# Mutating a nanobody against acyl carrier protein

The target is acyl carrier protein from the Terrabacteria group.

Target sequence: MDYALAIKSFLEDRFLVTFDEYITEDTDLFKAGVIESKGYLNILKFLQEDLDIEMTDEDLFLNVFVSLSSIIDFIEAKKVNS

Starting nanobody sequence: EVQLVESGGGLVQPGGSLTLSCAASGFTFSSWGLAWYRQAPGKKRELVAGIAFIGITGYMDSVKGRFTISRDNAKNSVYLQMNSLRAEDTAVYYCARKQSPSGTADQDNLSWGQGTLVTVSS

The two are predicted to dock like this:
Amino acid sequence: MDYALAIKSFLEDRFLVTFDEYITEDTDLFKAGVIESKGYLNILKFLQEDLDIEMTDEDLFLNVFVSLSSIIDFIEAKKVNS
Amino acid sequence: EVQLVESGGGLVQPGGSLTLSCAASGFTFSSWGLAWYRQAPGKKRELVAGIAFIGITGYMDSVKGRFTISRDNAKNSVYLQMNSLRAEDTAVYYCARKQSPSGTADQDNLSWGQGTLVTVSS
Repeated sequence: MDYALAIKSFLEDRFLVTFDEYITEDTDLFKAGVIESKGYLNILKFLQEDLDIEMTDEDLFLNVFVSLSSIIDFIEAKKVNS
Repeated sequence: EVQLVESGGGLVQPGGSLTLSCAASGFTFSSWGLAWYRQAPGKKRELVAGIAFIGITGYMDSVKGRFTISRDNAKNSVYLQMNSLRAEDTAVYYCARKQSPSGTADQDNLSWGQGTLVTVSS
């Protein structure tokens, strides 16, 4: 599965955003107004339920998922350890 | 340089209360989640409570209803209010943050403070 494409498509569809030269992979989606607290919870649910990414309590509290690139980095770290 | 400095520990009787503080510096505090861990002598360090950068909190089962984690982004601080303290709460308490945005939140990937001792004894 192409996890990077899956999470990118999820963000674009759920939050009605297009990643381009203005909203990039590194854009802080909270500061840009794309995501808020409820939206962050939806991202966590997608990772766990749709992508089957195992998340510990520590992951849930300590992770920093503010950009597309940070989410992809987390997914890749989980897959290396699998 | 990331710094986390815990304070507020001490000796307290069972049923008592303490407030722990974690003063943070060297990073953009509001962009990071933080957690309190504790370690009793001869035991492994364990997660006590966490607060995500968006403010969502969670607790280990044994402290739910007794402990409250909070943050004040203006003061770069995280707090742990501990009520109804028990002897089994005796431990060194540590504040922690991930070392980087990358990777998992395994304990080997965390930055730690120096700890503050809480002793619950008659």

All structures and binding effects here are computed predictions, not measurements.

## 1. K98Y

Problem: Where does the K98Y variant land in predicted binding relative to the starting design, our first incumbent?

Solution: On par, so the incumbent stays. In CDR3, tyrosine keeps lysine's contact with target L62 but trades a hydrogen bond to target N63 for packing. Binder P101 and S102 gain hydrogen bonds while W32 and A105 lose contacts, so the changes may cancel.

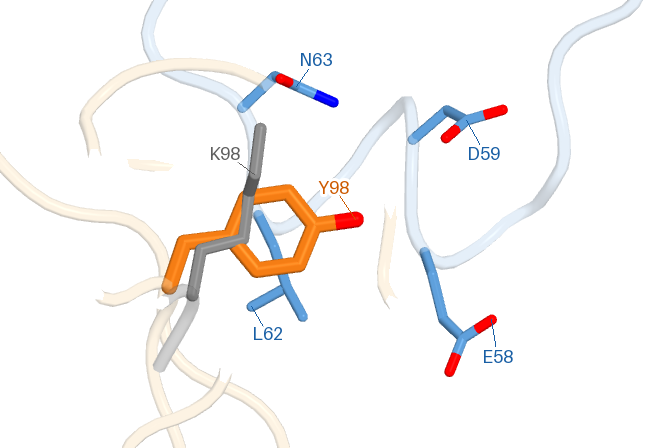
K98Y, with the old side chain gray, the new one orange, and target E58, D59, L62 and N63 blue. The close-ups each come from a single predicted structure, whose polar contacts are dashed; the text goes by what most predictions agree on, which may be fewer bonds.

## 2. G58P

Problem: Is modelled complex formation favoured or disfavoured by G58P?

Solution: Disfavoured, and glycine stays. Proline in CDR2 rests against target F61, which glycine only grazes, and further contacts appear elsewhere. These gains do not explain the decline; proline's rigid backbone may fit poorly here.

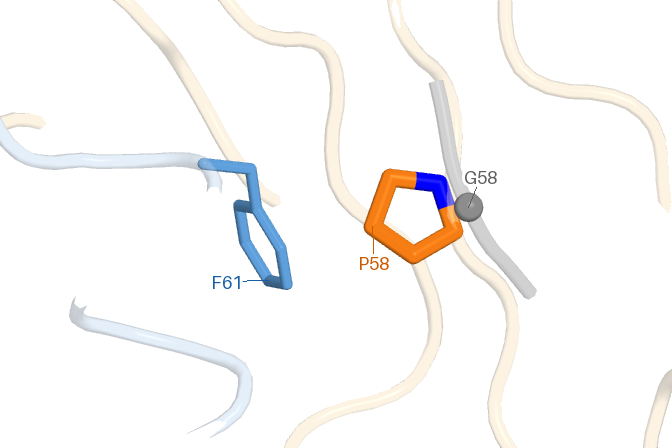
G58P beside target F61.

## 3. T57A

Problem: Does T57A raise, lower or preserve predicted binding?

Solution: It preserves it, and the incumbent stands. Both residues merely brush target F61, suggesting that this CDR2 threonine contributes little.

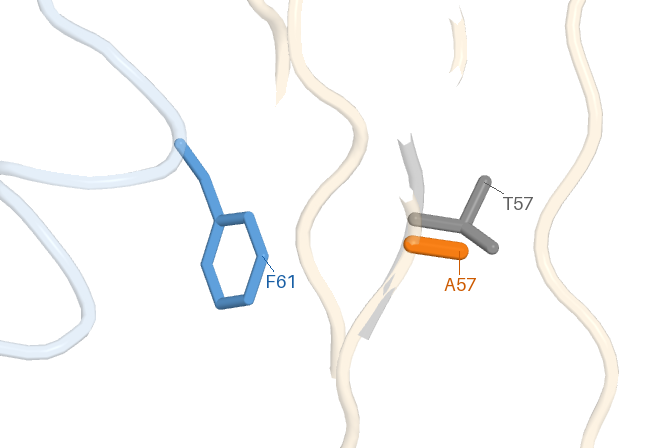
T57A beside target F61.

## 4. D106S

Problem: How should D106S rank against the incumbent in computed binding?

Solution: Level with it, so it is not adopted. Neither aspartate nor serine holds a steady target contact at this CDR3 position, which probably makes the charge dispensable.

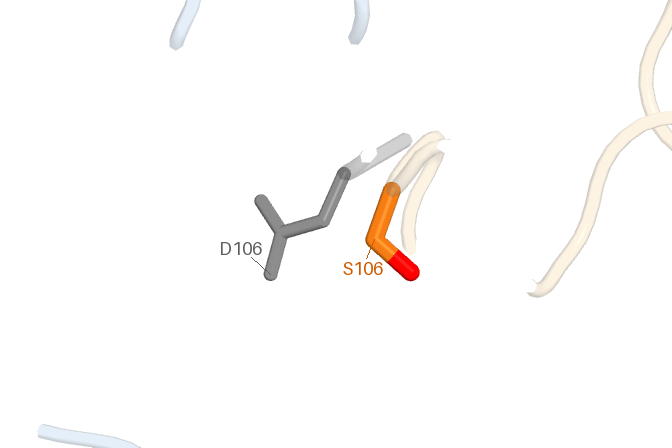
D106S, with no target residue near enough to draw.

## 5. I56F

Problem: Say we introduce I56F. Should we expect a gain, a loss or no real change in binding?

Solution: A predicted gain, and this variant becomes the incumbent. The CDR2 isoleucine packs only against target L41, whereas phenylalanine also reaches L44, L60 and F61. The larger ring plausibly fills this hydrophobic patch better. Binder L47 and K98 also add packing against target F61 and N63, respectively.

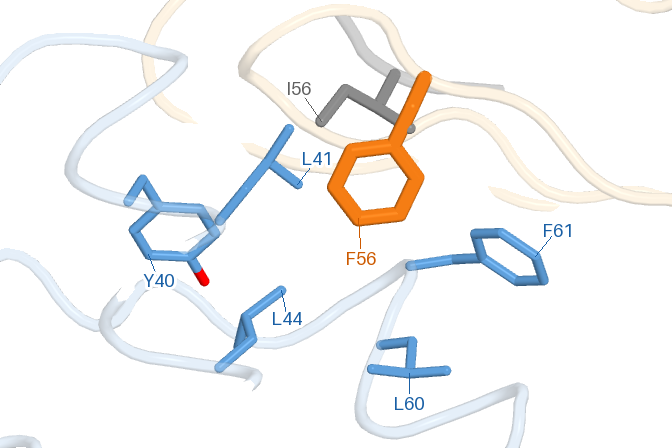
I56F among target Y40, L41, L44, L60 and F61.

## 6. S102R

Problem: Where does S102R land relative to the incumbent in predicted binding?

Solution: Above it, and R102 is carried forward with F56. Serine in CDR3 hardly reaches target D73. Arginine lies against it, forms a salt bridge with target D26 and hydrogen-bonds to target S69, so a long, positive side chain appears to suit this acidic area. The backbone of binder G103 gains hydrogen bonds to target N63 and D73, although binder K98 loses its bond to N63.

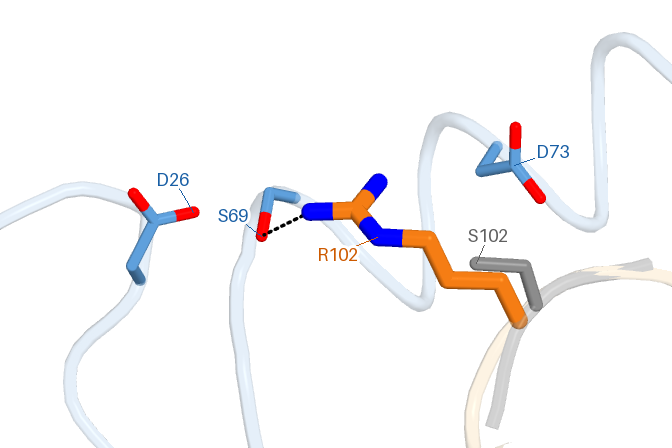
S102R with target D26, S69 and D73.

## 7. R102N and G103A

Problem: Do R102N and G103A together favour or disfavour the modelled complex?

Solution: They strongly disfavour it and are dropped. Asparagine hydrogen-bonds to target D73 and, backbone to backbone, F74, but gives up the salt bridge. Alanine loses glycine's backbone bonds to target N63 and D73, and binder F53 loses target V64 and V66. Either mutation, or both, could be responsible.

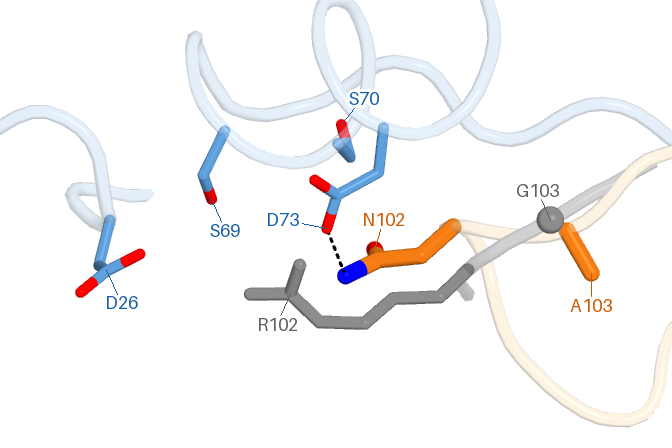
R102N and G103A with target D26, S69, S70 and D73.

## 8. G33I

Problem: Indicate whether G33I raises, lowers or preserves computed binding.

Solution: It lowers it sharply, so glycine stays. This CDR1 residue sits just at the reach of target F61, L62 and V64. Isoleucine may be too bulky there, but the variant cannot be placed reliably on the target, so its contacts are unknown.

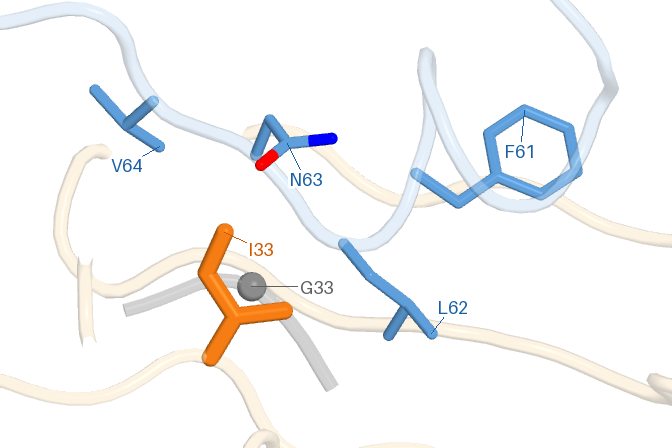
G33I with target F61, L62, N63 and V64.

## 9. G50Y and F53M

Problem: How should a variant with G50Y and F53M rank in predicted binding?

Solution: Far below the incumbent, which stays. In the incumbent's CDR2, G50 grazes target F61, while F53 nestles among target F30, Y40, V64 and V66. Crowding at 50 or losing the ring at 53 could hurt, but there is no trustworthy bound structure, and the two effects cannot be separated.

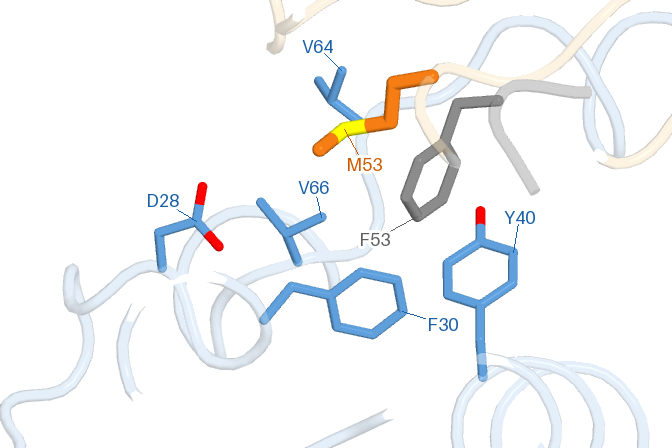
F53M with target D28, F30, Y40, V64 and V66.

## 10. G103T

Problem: Suppose we make G103T. Is the prediction a gain, a loss or no real change in binding?

Solution: A large loss, and glycine is kept. Threonine forfeits the backbone hydrogen bonds to target N63 and D73, and binder T104 loses target F74. Alanine loses the same bonds in variant 7, suggesting that the loop needs glycine's small size or flexibility to approach closely.

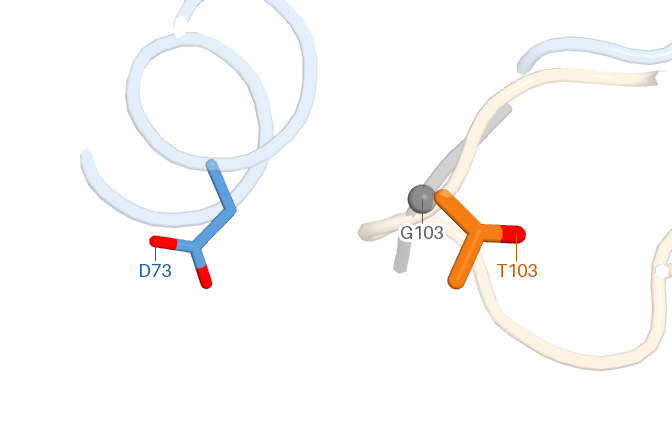
G103T beside target D73.

## 11. A105Q

Problem: Where does A105Q fall relative to the incumbent in modelled binding?

Solution: Far below it, so alanine stays. This CDR3 alanine touches target E58 and L62 while its backbone hydrogen-bonds to D59 and N63. Glutamine still engages all four, but binder G103 loses both backbone bonds and binder L47 loses target F61. The extra bulk may displace the loop.

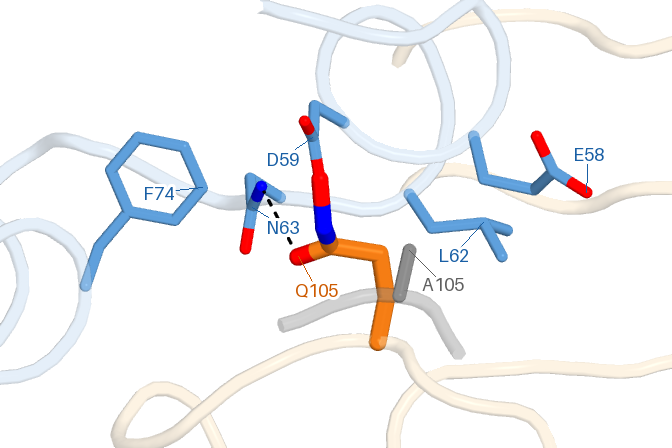
A105Q with target E58, D59, L62, N63 and F74.

## 12. F56Y and T104L

Problem: Is complex formation predicted to be favoured or disfavoured by F56Y with T104L?

Solution: Disfavoured, and neither is kept. Tyrosine retains the ring's contacts and adds a hydrogen bond to the backbone of target L60. Leucine extends threonine's contacts with target F74 and K78 to A77 and N81. However, binder G103 loses both backbone bonds and binder A105 loses one to target D59. That cost may outweigh the gains, though neither mutation can be singled out.

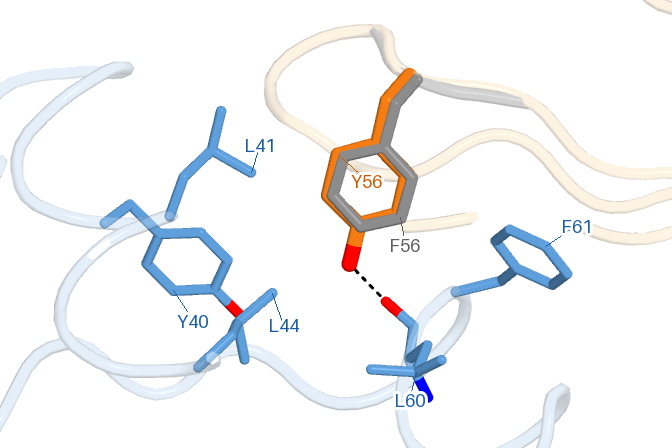
F56Y among target Y40, L41, L44, L60 and F61.

## 13. A105K

Problem: Does A105K raise, lower or preserve expected binding?

Solution: It lowers it greatly and is discarded. Although alanine sits by the acidic target residues E58 and D59, lysine finds no lasting partner. Binder Y37 picks up target E58 and L62, but binder G103 again loses its backbone bonds. As with glutamine, a long side chain seems not to fit.

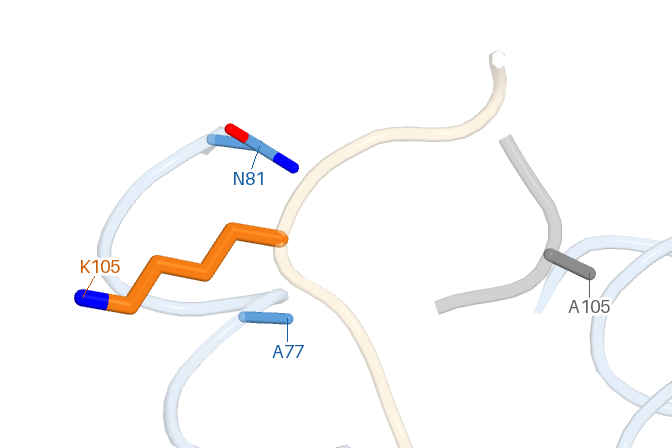
A105K, with the old binder overlaid on the new pose, near target A77 and N81.

## 14. P101Y and D106S

Problem: How should P101Y with D106S rank against the incumbent in predicted binding?

Solution: Above it, and both mutations join the incumbent. Proline in CDR3 only skims target S70, whereas tyrosine lies against the hydrophobic target residues V64 and V66. Serine makes no steady contact, and D106S alone is neutral in variant 4, so tyrosine is the likelier contributor, although it is not tested alone.

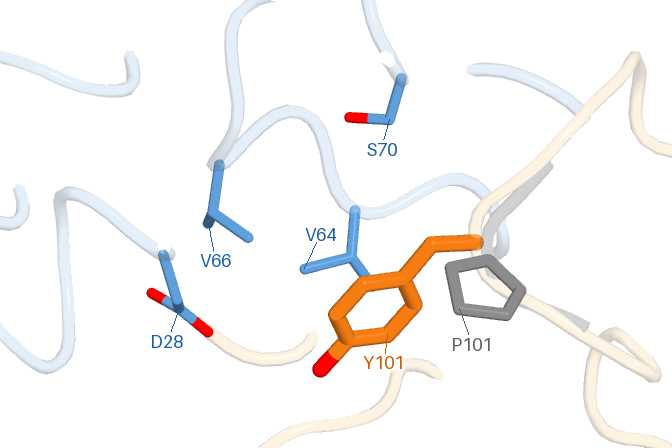
P101Y with target D28, V64, V66 and S70.

## 15. S31Y and F56W

Problem: Say we add S31Y and F56W. Gain, loss or no real change in computed binding?

Solution: A large loss, so both are dropped. The CDR1 tyrosine packs against target K31, which serine scarcely meets. Tryptophan keeps target L41 and L44 but loses L60 and F61, while binder F53 and I54 also shed contacts. The larger ring may disturb CDR2, but S31Y could share the blame.

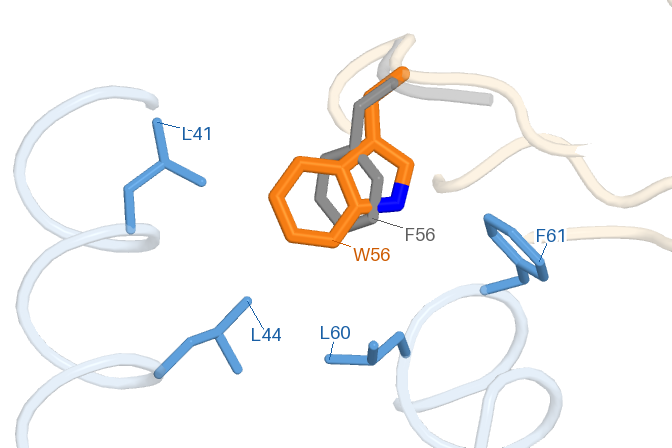
F56W with target L41, L44, L60 and F61.

## 16. F56I

Problem: Where does F56I land relative to the incumbent in predicted binding?

Solution: Below it, and phenylalanine stays. Restoring isoleucine replaces packing against target L41, L44, L60 and F61 with glancing contact at L41 and F61. This mirrors variant 5 and suggests that the ring still matters after the CDR3 changes.

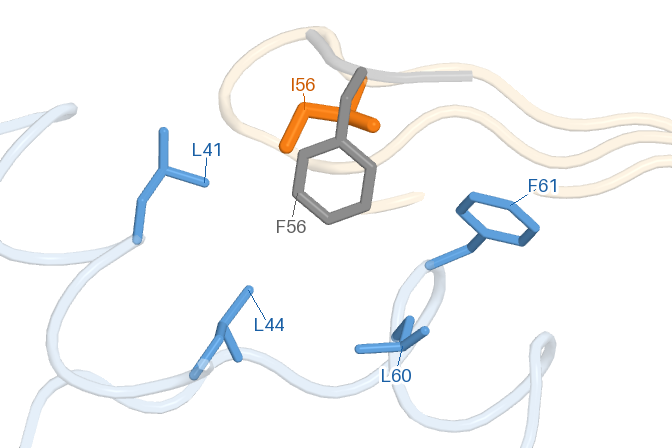
F56I with target L41, L44, L60 and F61.

## 17. I51L

Problem: Is modelled complex formation favoured or disfavoured by I51L?

Solution: Neither, and the incumbent stands. Both isomers have only marginal contact with target F61 from CDR2. A new contact between binder Y37 and target L62 brings no evident benefit.

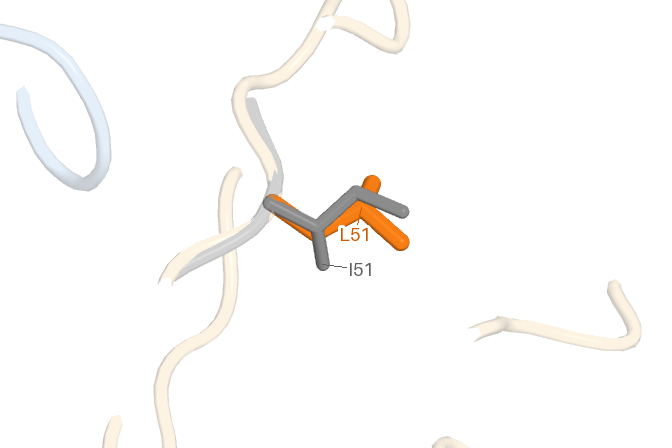
I51L, with no target residue near enough to draw.

## What this target wants

The best design is variant 14, carrying I56F, P101Y, S102R and D106S, and its predicted binding is far better than that of the starting design.

Final sequence: EVQLVESGGGLVQPGGSLTLSCAASGFTFSSWGLAWYRQAPGKKRELVAGIAFIGFTGYMDSVKGRFTISRDNAKNSVYLQMNSLRAEDTAVYYCARKQSYRGTASQDNLSWGQGTLVTVSS

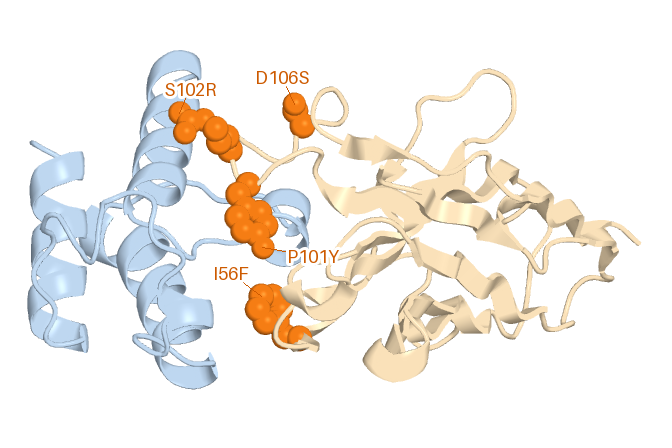
The final complex, with the target pale blue, the binder pale orange and the mutated side chains as orange spheres.

The predictions favour hydrophobic packing from CDR2. Binder F53 and I54 cover target F30 and Y40, while phenylalanine at 56 spans target L41, L44, L60 and F61. In CDR3, they favour tyrosine at 101 against target V64 and V66, and arginine at 102 near the target's aspartates; in the final model its salt bridge is with D73.

They also favour small residues at binder G103 and A105, whose backbones together hydrogen-bond to target D59, N63 and D73. They argue against enlarging either, and against isoleucine at 33 or proline at 58. Tyrosine and tryptophan at 56 are suspect, though tested only alongside other mutations. Extra side-chain contacts appear to be a poor trade for the backbone bonds of CDR3.